The target was the ribosomal silencing factor RsfS from Thermotogota.

Target sequence: MRDVLEELRLLLKLMREKEAIDPVVLDMRKTPLPTDYFVIVTANSQIHMGALRDAIVEFFESNGHPLIYFDKGTNYDWLLIDAGDIVVHVFTQRGREFYDLEGLWETTAVRLD

Starting minibinder sequence: QRRSNKSATFYIKALQKVLGAGEGGKYDPEAVMKYLKSEEFLDLLRSLKKEDAKFLVEVLKEALFKRYPDYKEEFEEILEELEEIAEEIEEQ

All structures, and the effect of every edit, were inferred from computational predictions rather than measured.

The first step changed binder Leu15 to Ser, Gln16 to Ile, Glu23 to Asp and Tyr27 to Phe. Leu15 had grazed target Leu104, and Gln16 had rested on target Trp78 and Tyr99. Glu23 and Tyr27 had touched target Phe98, with Tyr27 also hydrogen-bonding to the neighbouring Glu97 backbone. Grafting these edits onto the starting design loosened its predicted grip, so the start remained the current lead. Ile16 kept both aromatic partners, but the hydrogen bond and several packing contacts disappeared. No single edit could be blamed.

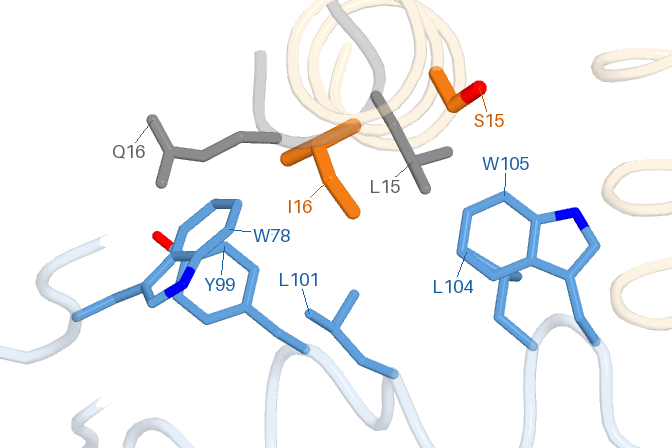
Gln16 to Ile and Leu15 to Ser near target Trp78, Tyr99, Leu104 and Trp105, with old side chains gray, new ones orange and target residues blue. Only one of the repeated predictions is pictured each time, with dashes for its possible hydrogen bonds; the discussion ignores those that don't recur across predictions.

The second step changed Thr9 to Tyr in the binder's first helix. The threonine had touched target Tyr69 and Leu80 and bonded to target Asp82 through both side chain and backbone. With tyrosine in place, the design was predicted to bind better and became the current lead. The ring gave up Leu80 and the side-chain bond but reached target Ile68, which may have helped in this setting. The backbone bond persisted.

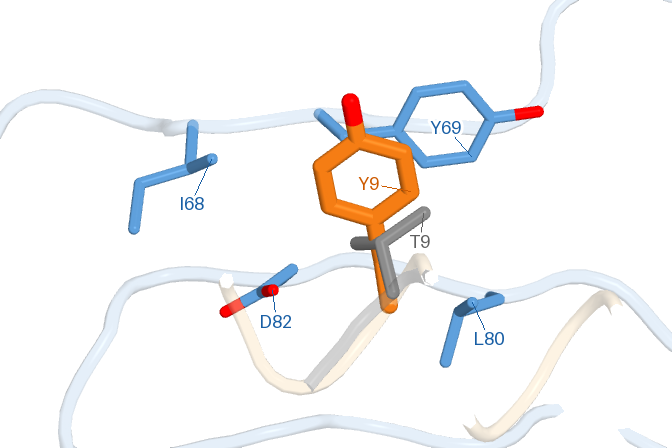
Thr9 to Tyr beside target Ile68, Tyr69, Leu80 and Asp82.

Next, Arg67 was changed to Met in the binder's fourth helix. The arginine had hydrogen-bonded to the backbone of target Phe98 and leaned on target Leu104. As a result of the edit, predicted affinity fell, and arginine was retained. Methionine lay against target Tyr99, but its side chain cannot donate a hydrogen bond, which probably accounted for the loss.

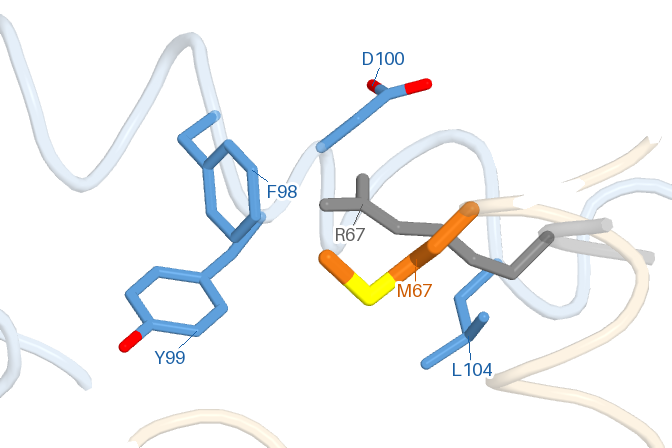
Arg67 to Met near target Phe98, Tyr99 and Leu104.

The fourth step changed Gly24 to Gln and Gly25 to Ile in a binder loop. The Gly24 backbone had bonded to target Arg94, and Gly25 had brushed target Phe98. The edited complex was expected to form far less readily, so both glycines stayed. Neither replacement made a lasting target contact. The loop may have needed a backbone shape that glycine adopts easily, although the two positions were not tested separately.

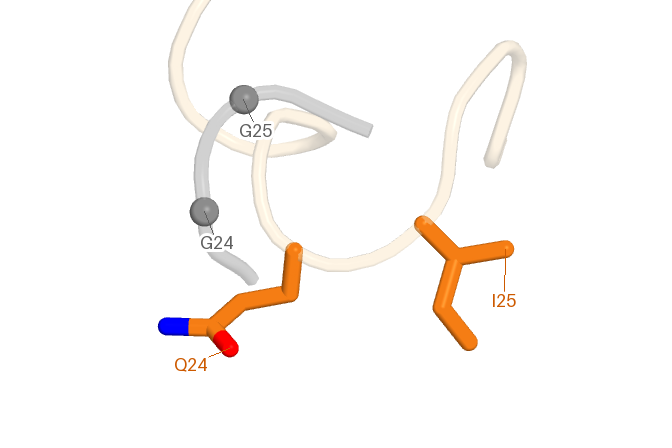
Gly24 to Gln and Gly25 to Ile, with the old binder laid onto the new pose and no target residue close enough to draw.

The fifth step combined Arg2 to Glu, Ala8 to Leu, Lys13 to Gln and Phe55 to Ile. Binder Arg2, Ala8 and Phe55 had all touched target Pro34, while Lys13 had formed a salt bridge with target Asp71. This sequence was predicted to bind far more loosely and was dropped. It could not be placed reliably on the target. Crowding at position 8 and loss of the charge pair were possible causes, but neither was isolated.

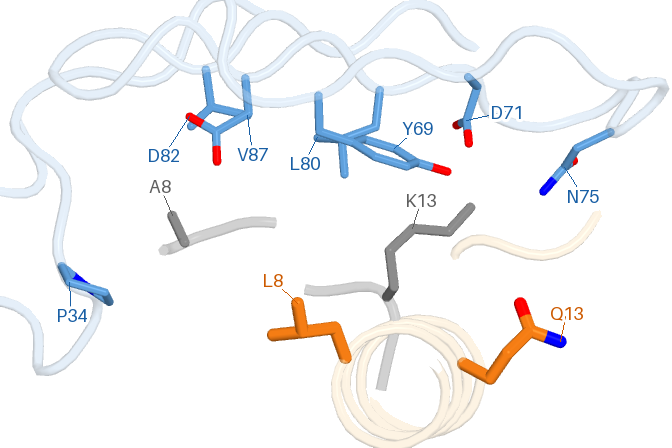
Ala8 to Leu and Lys13 to Gln, laid onto the earlier pose near target Pro34, Tyr69, Asp71 and Asp82.

The sixth step changed Tyr11 to Ile and Gln16 to Tyr in the binder's first helix. Tyr11 had lain against target Pro34, and Gln16 against target Trp78 and Tyr99. Adding the pair to the current lead greatly weakened its modelled grip, and neither was kept. No dependable binding arrangement emerged, so contacts could not show which edit was responsible.

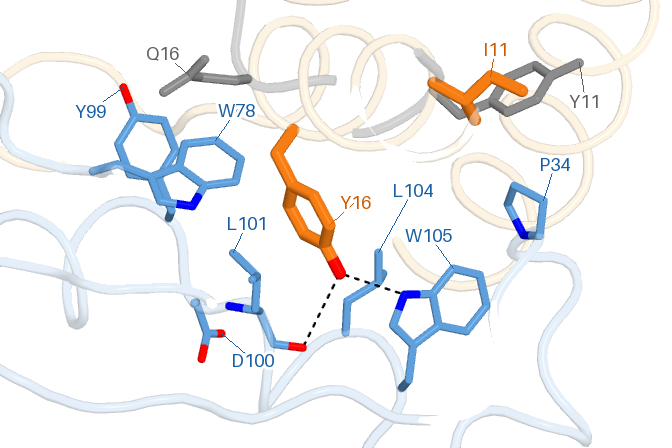
Gln16 to Tyr and Tyr11 to Ile with target Pro34, Trp78 and Tyr99.

The seventh step changed Glu23 to Pro and Tyr27 to Arg in the binder loop. In the current lead, Glu23 had no stable target partner and Tyr27 only skimmed target Phe98. With these edits, the design was expected to bind better and became the current lead. Arg27 packed against Phe98 and bonded to the backbones of target Glu97 and Phe98, while binder Gln16 gained a bond to the target Trp78 backbone. These bonds may have helped, but so may stiffening of the loop by Pro23, which made no steady contact itself.

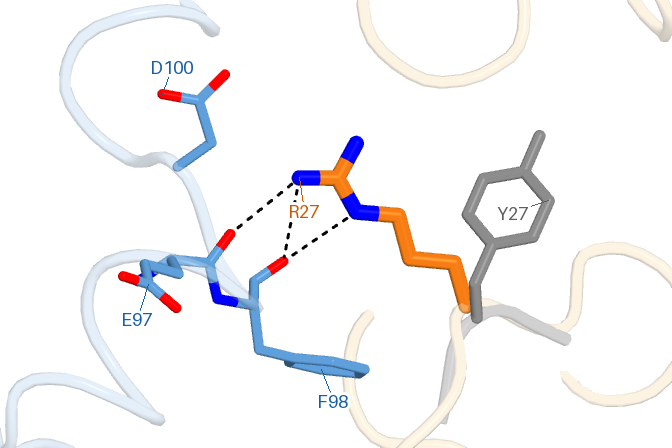
Tyr27 to Arg beside target Glu97, Phe98 and Asp100.

Binder Gln16, which touched target Trp78 and Tyr99 and bonded to the Trp78 backbone, was then changed to Arg. Predicted affinity was essentially neither gained nor lost, and the current lead stood. Arg16 preserved those contacts and formed a salt bridge with target Asp71, but binder Lys13 lost its own bridge to that residue. One charge pair had apparently replaced another.

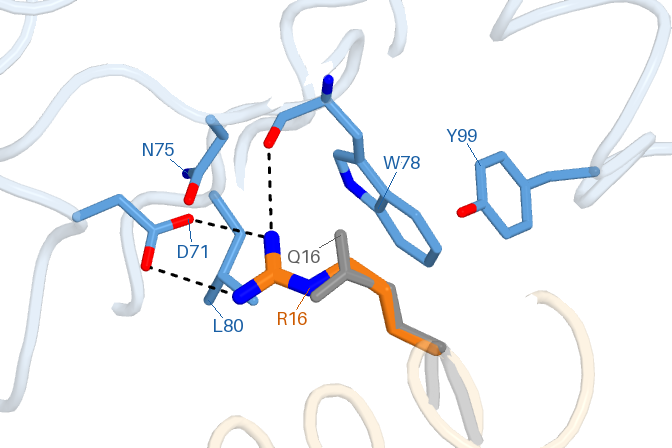
Gln16 to Arg near target Asp71, Trp78 and Tyr99.

The ninth step changed Leu19 to Tyr, where the binder's first helix met target Tyr99. The complex was predicted to form far less readily, so leucine was kept. Tyr19 still touched Tyr99, but binder Ile12 and Val59 lost contact with target Val87 and Leu33, respectively, and Arg27 lost its bond to target Glu97. The larger ring may have shifted how the whole binder sat.

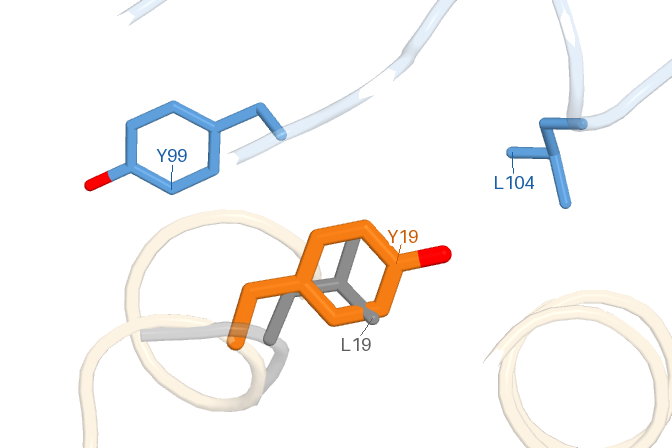
Leu19 to Tyr beside target Tyr99 and Leu104.

The tenth step changed Val59 to Ile, where the binder's fourth helix rested on target Pro32 and Leu33. This sequence bound with about the same computed tightness and was not adopted. Isoleucine touched the same two residues, suggesting room for an extra carbon but little benefit from it.

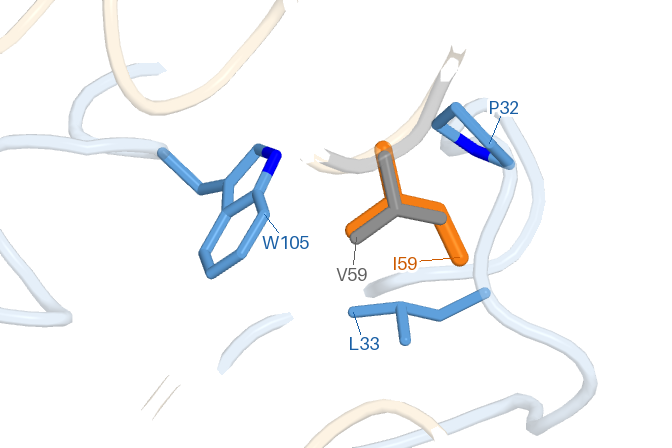
Val59 to Ile near target Pro32, Leu33 and Trp105.

The eleventh step combined Arg27 to Lys, Lys54 to Glu, Phe55 to Ile and Arg67 to Met. The two arginines had bonded to the target backbone between Glu97 and Tyr99, Phe55 had covered target Pro32 and Pro34, and Lys54 had lacked a steady partner. Grafting these edits onto the current lead loosened its predicted grip, and they were discarded. The backbone bonds vanished and Ile55 scarcely reached the prolines. A new salt bridge from binder Lys6 to target Asp36 apparently could not compensate. The result was consistent with the earlier cost of Met67 alone.

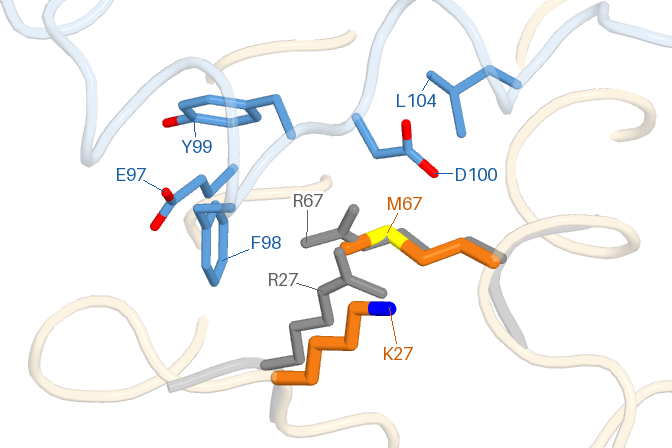
Arg67 to Met and Arg27 to Lys around target Glu97, Phe98 and Tyr99.

The twelfth step returned binder Tyr9 to Thr. The tyrosine had touched target Ile68, Tyr69 and Asp82. With threonine restored, the design was predicted to bind about equally well, and the current lead kept Tyr9. Threonine exchanged Ile68 for target Leu80 and regained its side-chain bond to Asp82. Both residues made the backbone bond to Asp82, and tyrosine's earlier advantage seemed to depend on the surrounding sequence.

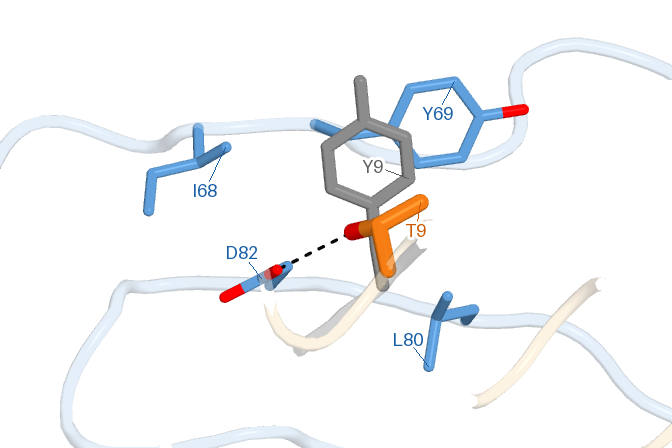
Tyr9 to Thr beside target Ile68, Tyr69, Leu80 and Asp82.

The thirteenth step changed Ala8 to Leu, Phe55 to Tyr, Lys66 to Gln and Arg67 to Thr. Ala8 and Phe55 had lain against the target loop from Pro32 to Thr35. Lys66 had paired with target Glu106, and Arg67 had bonded to the backbones of target Phe98 and Tyr99. Much predicted affinity was lost, and the variant was set aside. Its position on the target was uncertain, as with the other Leu8 variant. Crowding was again plausible, but so was the loss of two polar anchors.

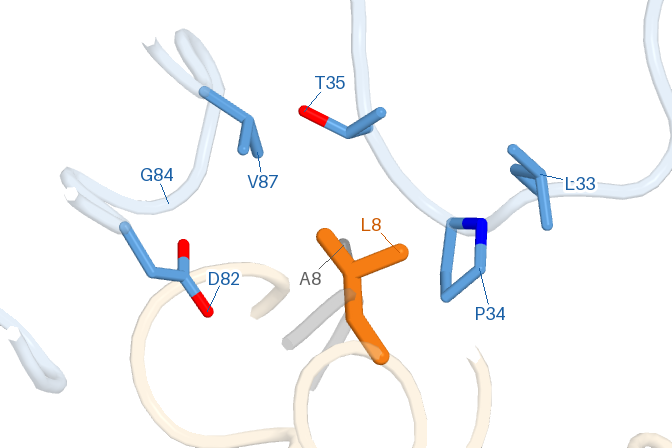
Ala8 to Leu among target Pro34, Thr35, Asp82 and Val87.

The fourteenth step changed binder Arg2 to Val, Tyr9 to Phe, Lys66 to Tyr and Arg67 to Trp. Their target partners had included Pro34, Tyr69, Glu106 and Phe98, respectively. The complex was expected to form much less readily, and the current lead was unchanged. Phe9 reproduced tyrosine's contacts, whereas Val2 had no stable partner. Tyr66 bonded to target Asp100 but lacked the Glu106 salt bridge, and Trp67 made only glancing contacts. The loss may therefore have come from removing the basic side chains.

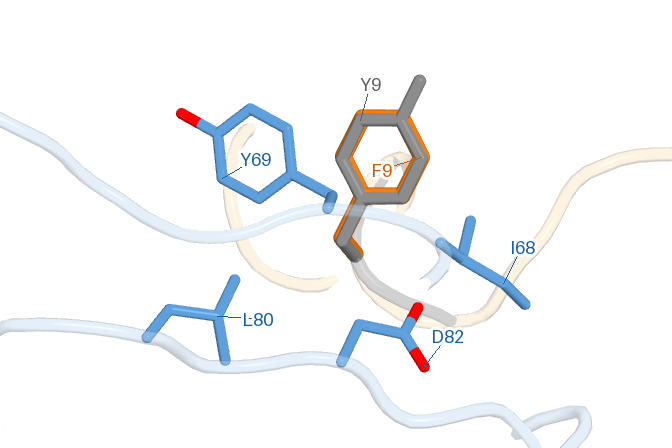
Tyr9 to Phe with target Ile68, Tyr69, Leu80 and Asp82.

Binder Arg27 was next changed to Asn. It had lain against target Phe98 and bonded to the backbone there and at Glu97. The sequence containing Asn27 bound with roughly unchanged predicted tightness, and Arg27 stayed. Asparagine made no persistent target contact, but neighbouring Lys26 formed a salt bridge with target Asp100. That bridge may have compensated, or the arginine's bonds may have contributed little.

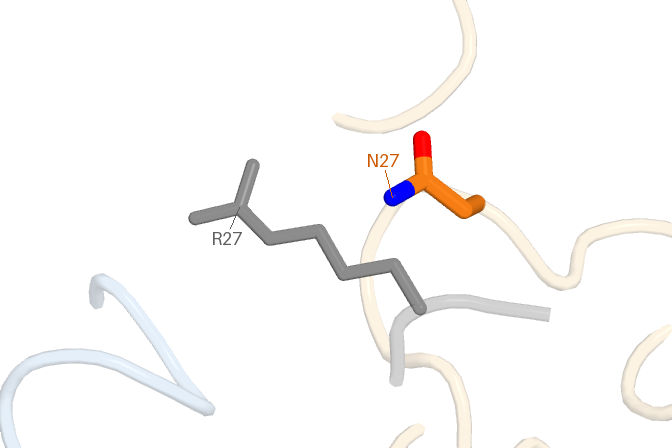
Arg27 to Asn, with the old binder laid onto the new pose and no target residue near enough to draw.

The sixteenth step changed binder Gln16 to Pro, replacing a residue that touched target Trp78 and Tyr99 and bonded to the Trp78 backbone. The edit sharply loosened the modelled grip and was rejected. The variant had no reliable placement on the target. Proline lacks the backbone hydrogen needed for helical bonding, so it probably distorted the first helix.

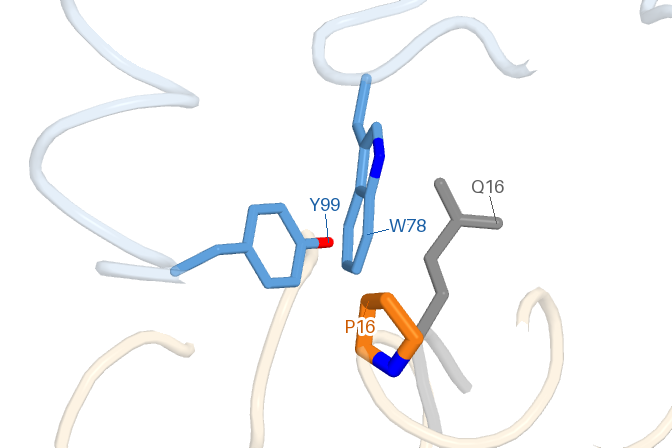
Gln16 to Pro, laid onto the earlier pose beside target Trp78 and Tyr99.

The seventeenth step changed binder Arg2 to Gly, Ile12 to Thr, Leu15 to Ile and Arg27 to Leu. Ile12 had nestled among target Phe38, Trp78, Leu80, Val87 and His89, while the other three had touched target Pro34, Trp105 and Phe98, respectively. With these edits, the design was predicted to bind far worse and was dropped. Thr12 reached only Trp78 and Leu80, Gly2 and Ile15 lost the former contacts, and Leu27 kept packing without the hydrogen bonds. Underfilling a largely hydrophobic pocket with polar threonine was a likely contributor, though it was not tested alone.

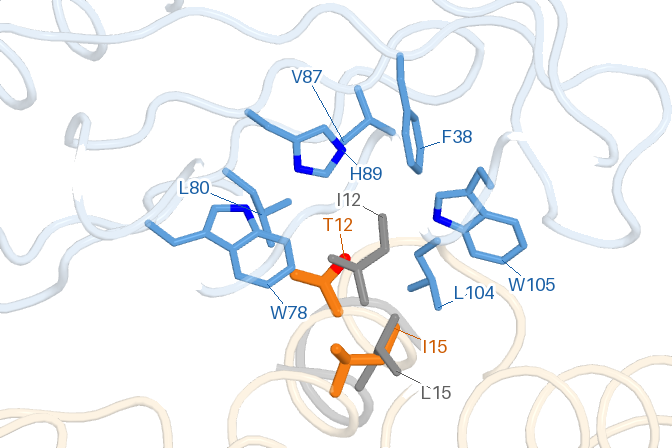
Ile12 to Thr and Leu15 to Ile near target Phe38, Trp78, Leu80, Val87, His89 and Trp105.

The eighteenth step combined Tyr9 to Thr, Phe10 to Ile, Gln16 to Arg and Phe55 to Lys. Tyr9 had touched target Ile68, Tyr69 and Asp82, and Phe10 had no steady partner. Gln16 had met target Trp78 and Tyr99, and Phe55 target Pro32 and Pro34. Predicted affinity was gained, and the variant became the current lead. Thr9 bonded twice to Asp82, Arg16 took over the bridge to target Asp71 from binder Lys13, and Lys55 bonded to the Pro32 backbone. Ile10 remained unengaged, while binder Arg3 newly reached target Met1, Arg2 and Val4. Because Thr9 and Arg16 had each been neutral alone, the gain presumably came from the other edits or from the combination.

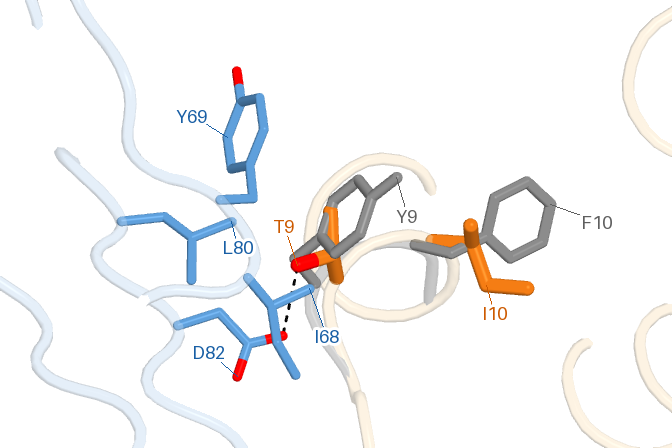
Tyr9 to Thr and Phe10 to Ile near target Ile68, Tyr69, Leu80 and Asp82.

This design was the best overall, with a confidently modelled interface and far better predicted binding than the start. It carried Phe10 to Ile, Gln16 to Arg, Glu23 to Pro, Tyr27 to Arg and Phe55 to Lys, with position 9 back at threonine.

Final sequence: QRRSNKSATIYIKALRKVLGAGPGGKRDPEAVMKYLKSEEFLDLLRSLKKEDAKKLVEVLKEALFKRYPDYKEEFEEILEELEEIAEEIEEQ

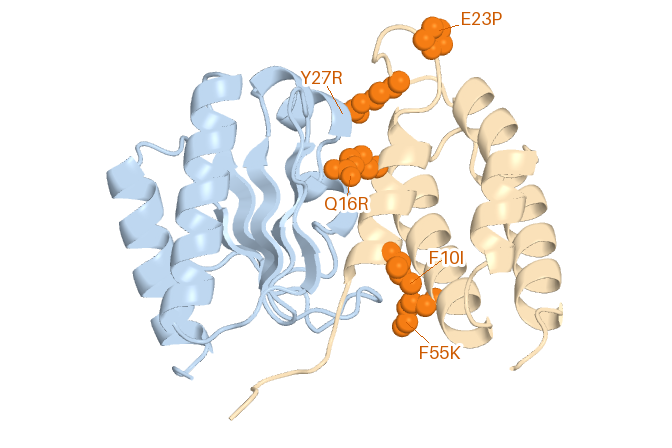
The whole final complex, with the target pale blue, the binder pale orange and side chains that differ from the start as orange spheres.

Overall, the predictions favored a hydrophobic centre bordered by basic side chains. On the binder's first helix, this meant Ile12 in the pocket around target Trp78 and Leu80, leucine rather than tyrosine at position 19 against target Tyr99, and probably a small residue at position 8. Position 9 accepted threonine or tyrosine, with its backbone bonded to target Asp82. Position 16 accepted glutamine or arginine, with either Lys13 or Arg16 pairing with target Asp71.

On the fourth helix, the predictions favored valine or isoleucine at position 59 against target Pro32 and Leu33, and Arg67 donating hydrogen bonds to the target backbone at Phe98 and Tyr99. Support for Lys55 beside target Pro32, Lys66 beside target Glu106 and the loop pair Pro23 and Arg27 came only from combined edits, and position 27 also tolerated asparagine. The clearest things to avoid were proline at 16, tyrosine at 19, methionine at 67 and joint replacement of Gly24 and Gly25. Combinations that enlarged Ala8, made position 12 smaller and polar, or paired Ile11 with Tyr16 were also strongly disfavored.